Interviewer: The surface in question belongs to a DUF2092 domain-containing protein from Verrucomicrobiales, where a nanobody covers several strands, their loops and one face of a helix.

The target sequence is: MMKVLLGWISFAVLVATLQFGSVAYAQEETAHHRKIYAAINAAQTKMRQVNATYRDEPVEFALTGWFEGGELKKIVARSNGDGDGVTEYYLEGQQPLFVFNTYHLGSVSQKGAKVEERLYFQDGAIFRWLTTEKPTPVLHSEDYQATTELYETNCKAFVEALNKAKSGKAGKGAAAKTQQQEGVFIGIEEGDYFHWQLRTAQGEEVSYFILQPDASVDQVVEDPGSYLGRRCVITWQKSMEDIPEAGGKMEIEQIMSVKWLTK

The starting nanobody is: EVQLVESGGGLVQTGDSLRLSCAASGSTLIFNPMAWFRQAPGKQRELVARVFNSGRTYYADFAKVRFTISRDTAKQTVYLQMSSLRPEDTAVYYCAVLFLSSSYWGQGTQVTVSS

Predicted starting complex, target first:
Amino acid sequence: MMKVLLGWISFAVLVATLQFGSVAYAQEETAHHRKIYAAINAAQTKMRQVNATYRDEPVEFALTGWFEGGELKKIVARSNGDGDGVTEYYLEGQQPLFVFNTYHLGSVSQKGAKVEERLYFQDGAIFRWLTTEKPTPVLHSEDYQATTELYETNCKAFVEALNKAKSGKAGKGAAAKTQQQEGVFIGIEEGDYFHWQLRTAQGEEVSYFILQPDASVDQVVEDPGSYLGRRCVITWQKSMEDIPEAGGKMEIEQIMSVKWLTK
Amino acid sequence: EVQLVESGGGLVQTGDSLRLSCAASGSTLIFNPMAWFRQAPGKQRELVARVFNSGRTYYADFAKVRFTISRDTAKQTVYLQMSSLRPEDTAVYYCAVLFLSSSYWGQGTQVTVSS
Repeated sequence: MMKVLLGWISFAVLVATLQFGSVAYAQEETAHHRKIYAAINAAQTKMRQVNATYRDEPVEFALTGWFEGGELKKIVARSNGDGDGVTEYYLEGQQPLFVFNTYHLGSVSQKGAKVEERLYFQDGAIFRWLTTEKPTPVLHSEDYQATTELYETNCKAFVEALNKAKSGKAGKGAAAKTQQQEGVFIGIEEGDYFHWQLRTAQGEEVSYFILQPDASVDQVVEDPGSYLGRRCVITWQKSMEDIPEAGGKMEIEQIMSVKWLTK
Repeated sequence: EVQLVESGGGLVQTGDSLRLSCAASGSTLIFNPMAWFRQAPGKQRELVARVFNSGRTYYADFAKVRFTISRDTAKQTVYLQMSSLRPEDTAVYYCAVLFLSSSYWGQGTQVTVSS
């Protein structure tokens, strides 16, 4: 996924002759970041997912982290605000490498324009800050510095919270046992979280959280209509997850994968 | 929980001044970007003015001369001083805290400028 490239290509179309060098230079400056971003997203379905909460009263963050080989690679953070913003951190050595923000200007009940924001870090500092906000703000060096400190301070707190949550699960034989359930896929329920809806052979309708399943489930989430009514066997697990929208930590049932029955 | 409460709106005449206030709860105001947005009927919400984390201010073109954003961190309050008001300034004005792209919005205060 090359979201950054699309923005830069559009900017390059406005080019006088001197701008050709700027586009090539800008792409080179973020080549490492884009490679790491792509590698993390490609491997995400094989990473261990951990949830945590971080509080800096009155603000509370719901965090999801993805670990590969014991190293935290990605964080998704949502606050208890009345907007719909999501902040994605992509990490290298537990430091921010790239941050992607998505939000609307307004509360969830009165959404305005969609904004995407991309922040690129090098040597512990933001050196590139792109936004789709209109009108586009003019940013000065002091804005970069103050914003760097904000993101790094919170990233450090998020990393600590996620590592603590990971160790708590691992230290108590918390390996979740997966279970299987056969049934008919009857849809995806959309809310604060997506839920897999399944009808069992007994006629019971059962709902499973979709937090970070494998690619077999992701395919369905992207086009659920193509799978409606098909028989399947899902792999699911119980786990204690931090669900801020439901008042904190709770036991949930989440789908991990699906296999479709051919007959 | 972060709460933003706008006040100071009302009905005024062309040429008048108004000062809008936004009181914020908690400590998020001290170190986070604050902004004023406005939305006229049938239009999209648009930026009026912003205070960055650095303390630097930024204004939309229509506001550069006539409006001033300021922040009193001791009172956890952001102000929008509006002068030389025009009928085109009629809108609901919203205070916002933009924090790690997770945003907090007030309910808005109506400003109506009559001819």

What kind of evidence do we have?

Designer: Every structure and every effect on binding here is computed by a model, not measured. Numbering is sequential along each chain, with no antibody scheme. Each mutant is built on and compared with the incumbent, the best design so far.

Interviewer: What happens with S54->A/Y58->H/Y104->V?

Designer: In CDR2, S54 hydrogen-bonds to target D143 and Y58 to the target's T136 backbone, while CDR3's Y104 bonds to target S79 and N80. The mutant comes out far behind in the prediction, with no reliable placement on the target. Lost hydrogen bonds may contribute, but no single swap can be blamed.

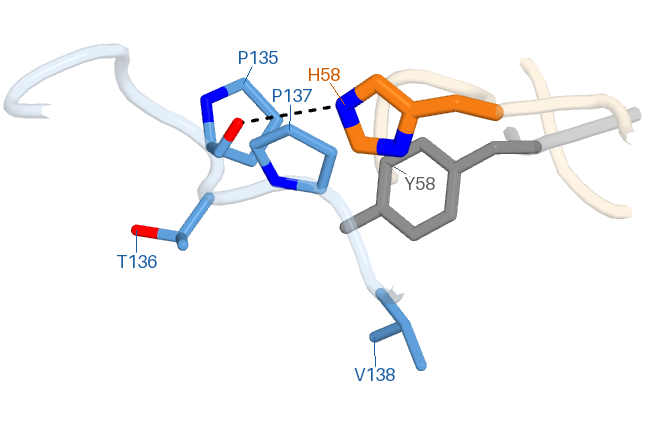
Y58->H is shown with target P135, T136, P137 and V138, with the old side chain gray, the new one orange and the target blue. Each close-up shows one of several predicted models, with close polar atoms joined by dashes; the text goes by what most predictions agree on, which may be fewer bonds.

Interviewer: And F52->Y/L100->S/S103->K?

Designer: F52 rests against target P137, L139 and D143. In CDR3, L100 sits among target F61, L150, Y151, N154 and F158, and S103 pairs backbones with target G83. The modelled interaction gets much weaker, and no convincing complex forms. Serine in a greasy pocket is a plausible cause, though the other swaps could share responsibility.

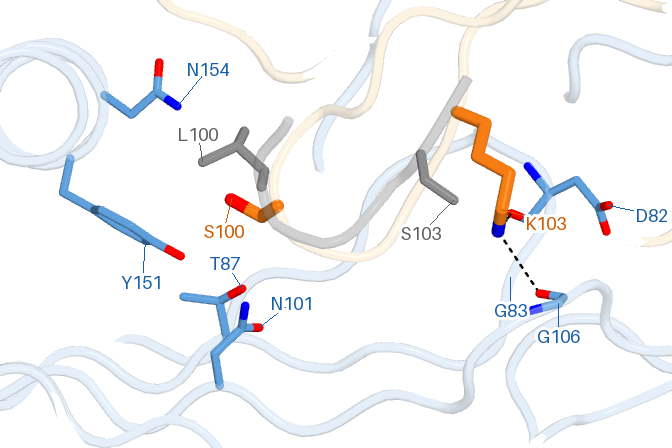
L100->S and S103->K appear with target G83, T87, Y151 and N154.

Interviewer: What about R56->K?

Designer: This CDR2 arginine forms a salt bridge with target D143, touches target H140 and hydrogen-bonds to the target's V138 backbone. Lysine falls far behind in the prediction, leaving the binder's position uncertain. Charge alone seems insufficient, perhaps because arginine's broad, flat tip can engage several partners at once.

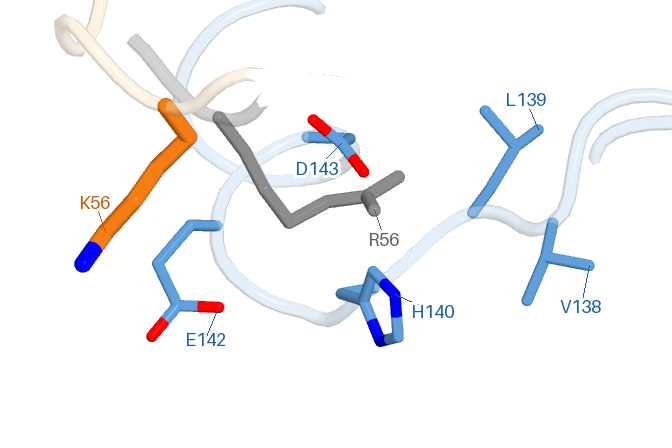
R56->K is drawn beside target V138, H140 and D143.

Interviewer: How does S27->Y fare?

Designer: S27, in CDR1, only grazes target E57 and P58. The prediction is about level, so serine stays. Tyrosine finds no lasting partner, although binder Y104 picks up target V59. Position 27 probably lies too near the rim to matter much.

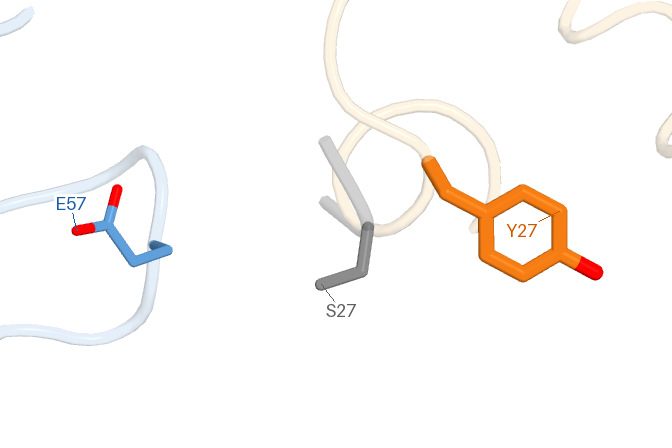
S27->Y is shown near target E57.

Interviewer: What does L100->V do?

Designer: Leucine occupies that pocket around target F61, L150 and Y151. With valine, the modelled interaction is far weaker and has no dependable geometry. Valine is also hydrophobic, but shorter and branched nearer the backbone, so the pocket probably needs reach as well.

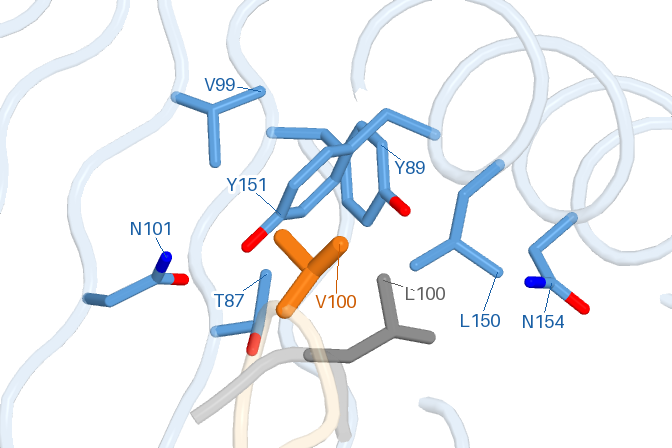
L100->V is overlaid on the earlier pose, with target T87, Y89, L150 and Y151.

Interviewer: And N53->F?

Designer: N53, in CDR2, lies against A146 on the target's helix. This mutant ends up far behind in the prediction and cannot be placed with confidence. A rigid ring may be too bulky there, though no contacts are available to confirm it.

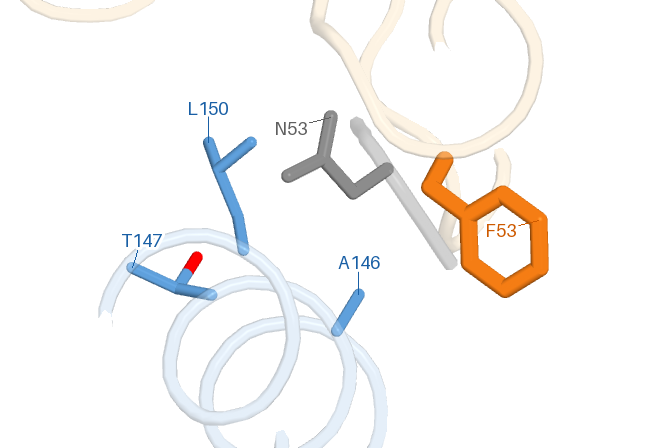
N53->F appears beside target A146, T147 and L150.

Interviewer: What comes of S103->A?

Designer: S103 makes its backbone hydrogen bond with target G83. The modelled interaction weakens sharply, and no clear binding arrangement emerges. The contacts don't explain this, since alanine could make the same bond.

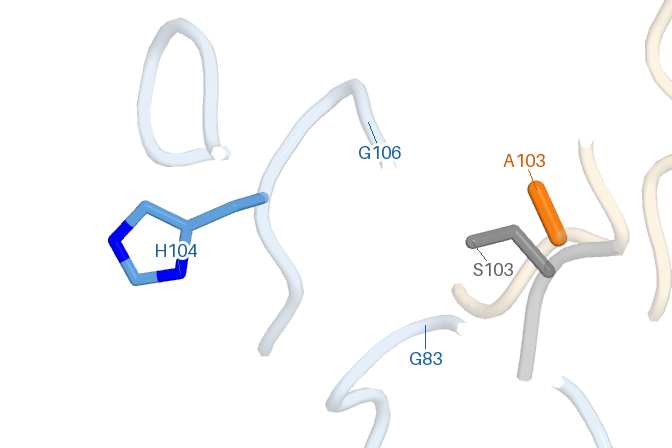
S103->A is overlaid on the earlier pose, with target G83, H104 and G106.

Interviewer: How about L98->R?

Designer: L98, in CDR3, just brushes target Y103. The modelled interaction gets stronger, and this mutant becomes the incumbent. Arginine lies against that tyrosine, hydrogen-bonds to it and forms a salt bridge with target E117, while binder L100 loses touch with target N154. The gain likely comes from reaching polar partners that leucine cannot use.

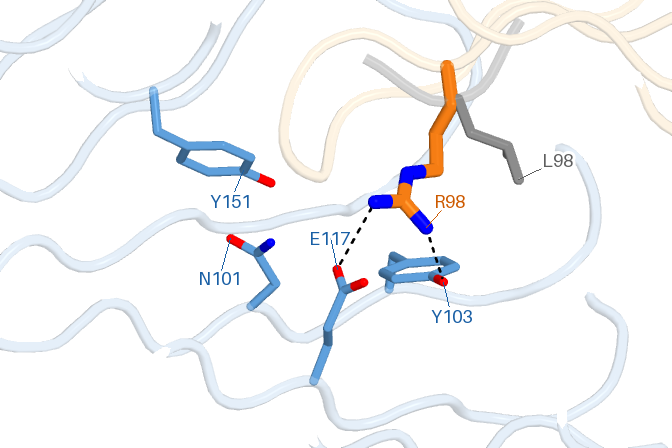
L98->R is shown with target N101, Y103, E117 and Y151.

Interviewer: What happens with Y58->E/R98->Q/S101->G?

Designer: In the incumbent, Y58 touches target P137 and R98 holds target Y103 and E117. CDR3's S101 nestles against target G85, V86, T87 and N101, hydrogen-bonding to V86 and T87. The prediction puts the mutant far behind. The binder shifts, E58 and Q98 lack stable partners, G101 merely skims the surface, and binder R50 loses its salt bridge to target E133. Removing several anchors together probably lets it slide.

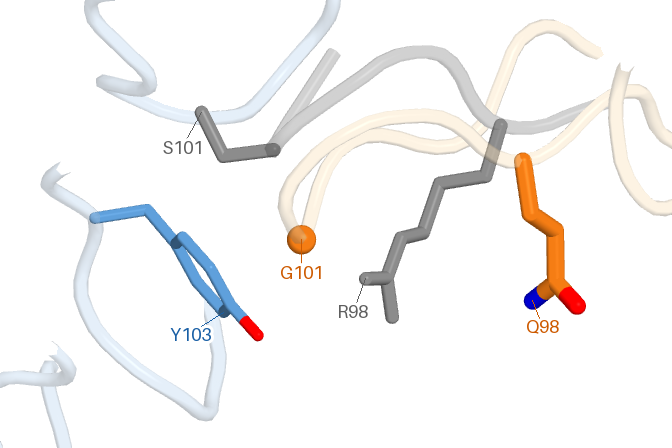
S101->G and R98->Q appear with target Y103, the old binder overlaid on the new pose.

Interviewer: And S101->H alone?

Designer: Serine has those close hydrogen bonds to the target strand at V86 and T87. Histidine makes the modelled interaction much weaker, with no trustworthy placement. I infer that the site suits a small hydroxyl and has little room for a ring.

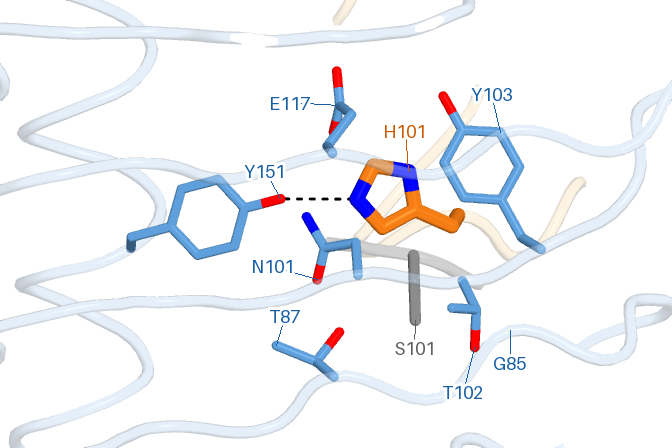
S101->H is drawn among target G85, T87, N101 and Y103.

Interviewer: What about L100->F/S102->I/S103->L?

Designer: L100 fills the pocket, its CDR3 neighbor S102 hydrogen-bonds to target S79, and S103 pairs backbones with target D82 and G83. The modelled interaction is essentially unchanged, so the incumbent stays. F100 occupies the pocket and reaches target Y89, I102 meets target F61 and S79, and L103 lies on target Y103 and L105. CDR2 contacts also rearrange, with R56 losing its bond to target V138. New hydrophobic packing may offset the lost hydrogen bonds.

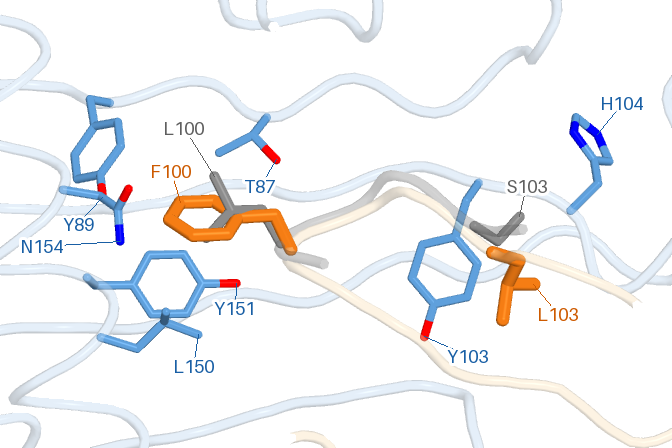
L100->F and S103->L are shown with target Y89, Y103, L150 and Y151.

Interviewer: How does L100->T/S101->Q/S102->N fare?

Designer: The original residues hold the target's pocket, its T87 and its S79, respectively. This mutant lands far behind in the prediction, without a credible complex. Threonine resembles valine in shape, and glutamine, like histidine, is larger than serine, so either could repeat an earlier problem.

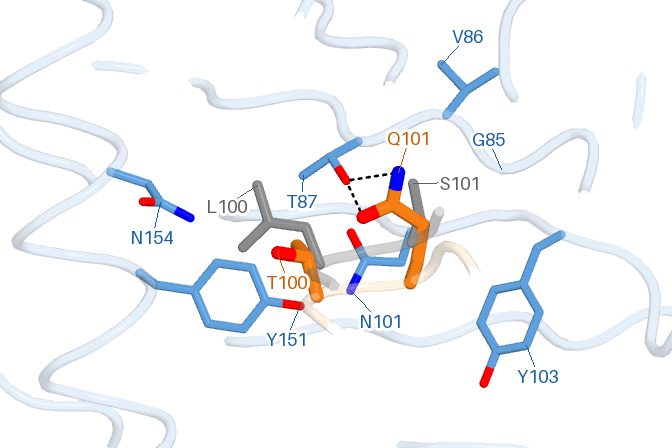
S101->Q and L100->T appear with target V86, T87, N101 and Y151.

Interviewer: What does R50->L do?

Designer: R50, in CDR2, makes the salt bridge with target E133. The modelled interaction becomes far weaker, and the binder has no well-defined position. Leucine cannot pair with glutamate, which suggests that this bridge is an important anchor.

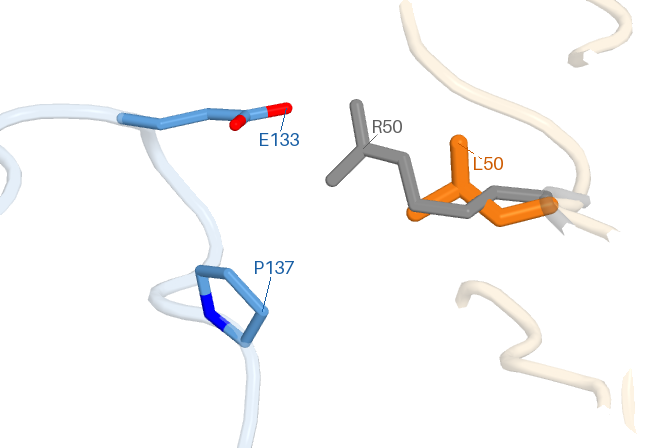
R50->L is overlaid on the earlier pose, with target E133 and P137.

Interviewer: And L29->Y/F99->Q/S103->N?

Designer: CDR1's L29 lightly touches target P58 and V59. CDR3's F99 sits against target V59, F61, L150 and N154, and S103 bonds to the target backbone at D82 and G83. The mutant comes out behind in the prediction and is dropped. Y29 settles against target D56, P58 and V59, while N103 keeps only the D82 bond. Q99 retains target F61 and hydrogen-bonds to target N154, but both it and binder L100 lose target L150. Poorer hydrophobic coverage is a likely cost, though no swap is isolated.

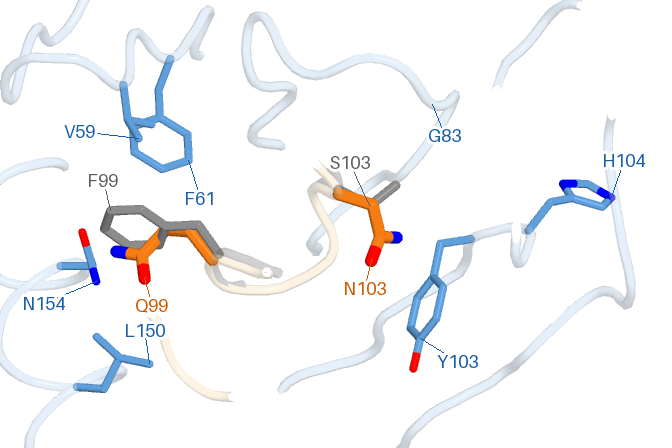
F99->Q and S103->N are drawn with target V59, F61, G83, L150 and N154.

Interviewer: What comes of N53->L/S103->H/Y104->F?

Designer: N53 now only grazes target A146, T147 and L150, and S103 has its backbone bonds. Y104 lies against target V59, N80 and G81 and hydrogen-bonds to target S79 and N80. The mutant comes out ahead in the prediction and becomes the incumbent. L53 rests on target A146 and L150, and H103 keeps the bond to target D82 while meeting target Y103. F104 keeps the ring's packing without its hydrogen bonds, and framework W105 gains packing against target D82 but loses target S107. Closer packing probably helps, but the credit belongs to the swaps as a set.

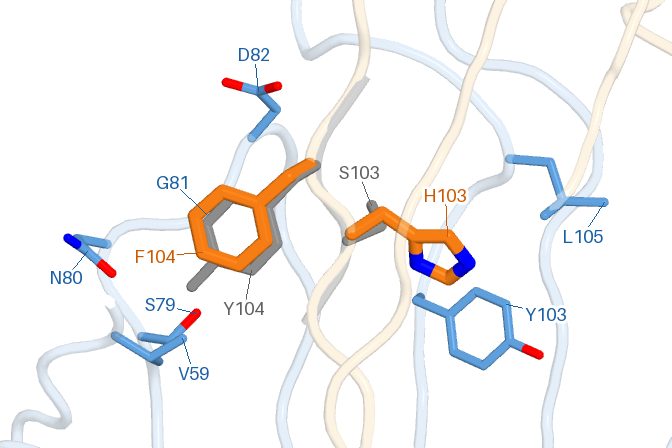
Y104->F and S103->H appear with target V59, N80, G81, D82 and Y103.

Interviewer: Which design is best overall?

Designer: That one, carrying N53->L/L98->R/S103->H/Y104->F. It comes out far ahead of the start in the prediction, with a confidently modelled interface.

Its sequence is: EVQLVESGGGLVQTGDSLRLSCAASGSTLIFNPMAWFRQAPGKQRELVARVFLSGRTYYADFAKVRFTISRDTAKQTVYLQMSSLRPEDTAVYYCAVRFLSSHFWGQGTQVTVSS

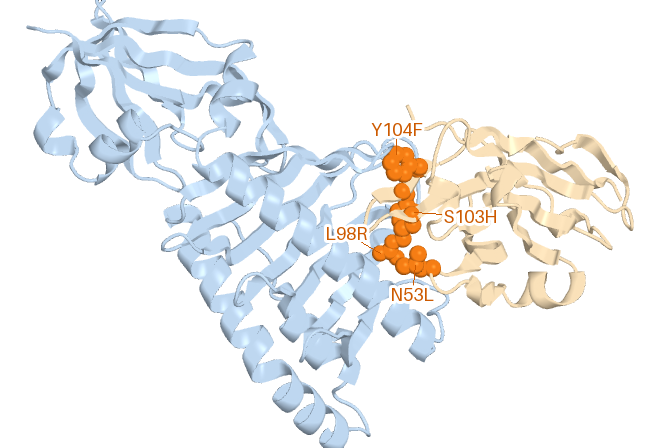
The whole final complex shows the target in pale blue and the binder in pale orange, with side chains that differ from the start as orange spheres.

Interviewer: So what does this target want from a binder?

Designer: The predictions favor large hydrophobic side chains at binder positions 99 and 100, covering the patch around target F61 and L150. Beside them, they favor a small serine at 101 against target T87. Arginines at binder positions 50, 56 and 98 pair with target E133, D143 and E117, respectively. Leucine at 53, histidine at 103 and phenylalanine at 104 are favored together, while position 27 appears to contribute little.

The predictions argue against short side chains at binder position 100, bulk at 101, phenylalanine at 53, alanine at 103 and, less certainly, a polar residue at 99. They also favor keeping the arginines, since at 56 even lysine is a poor substitute.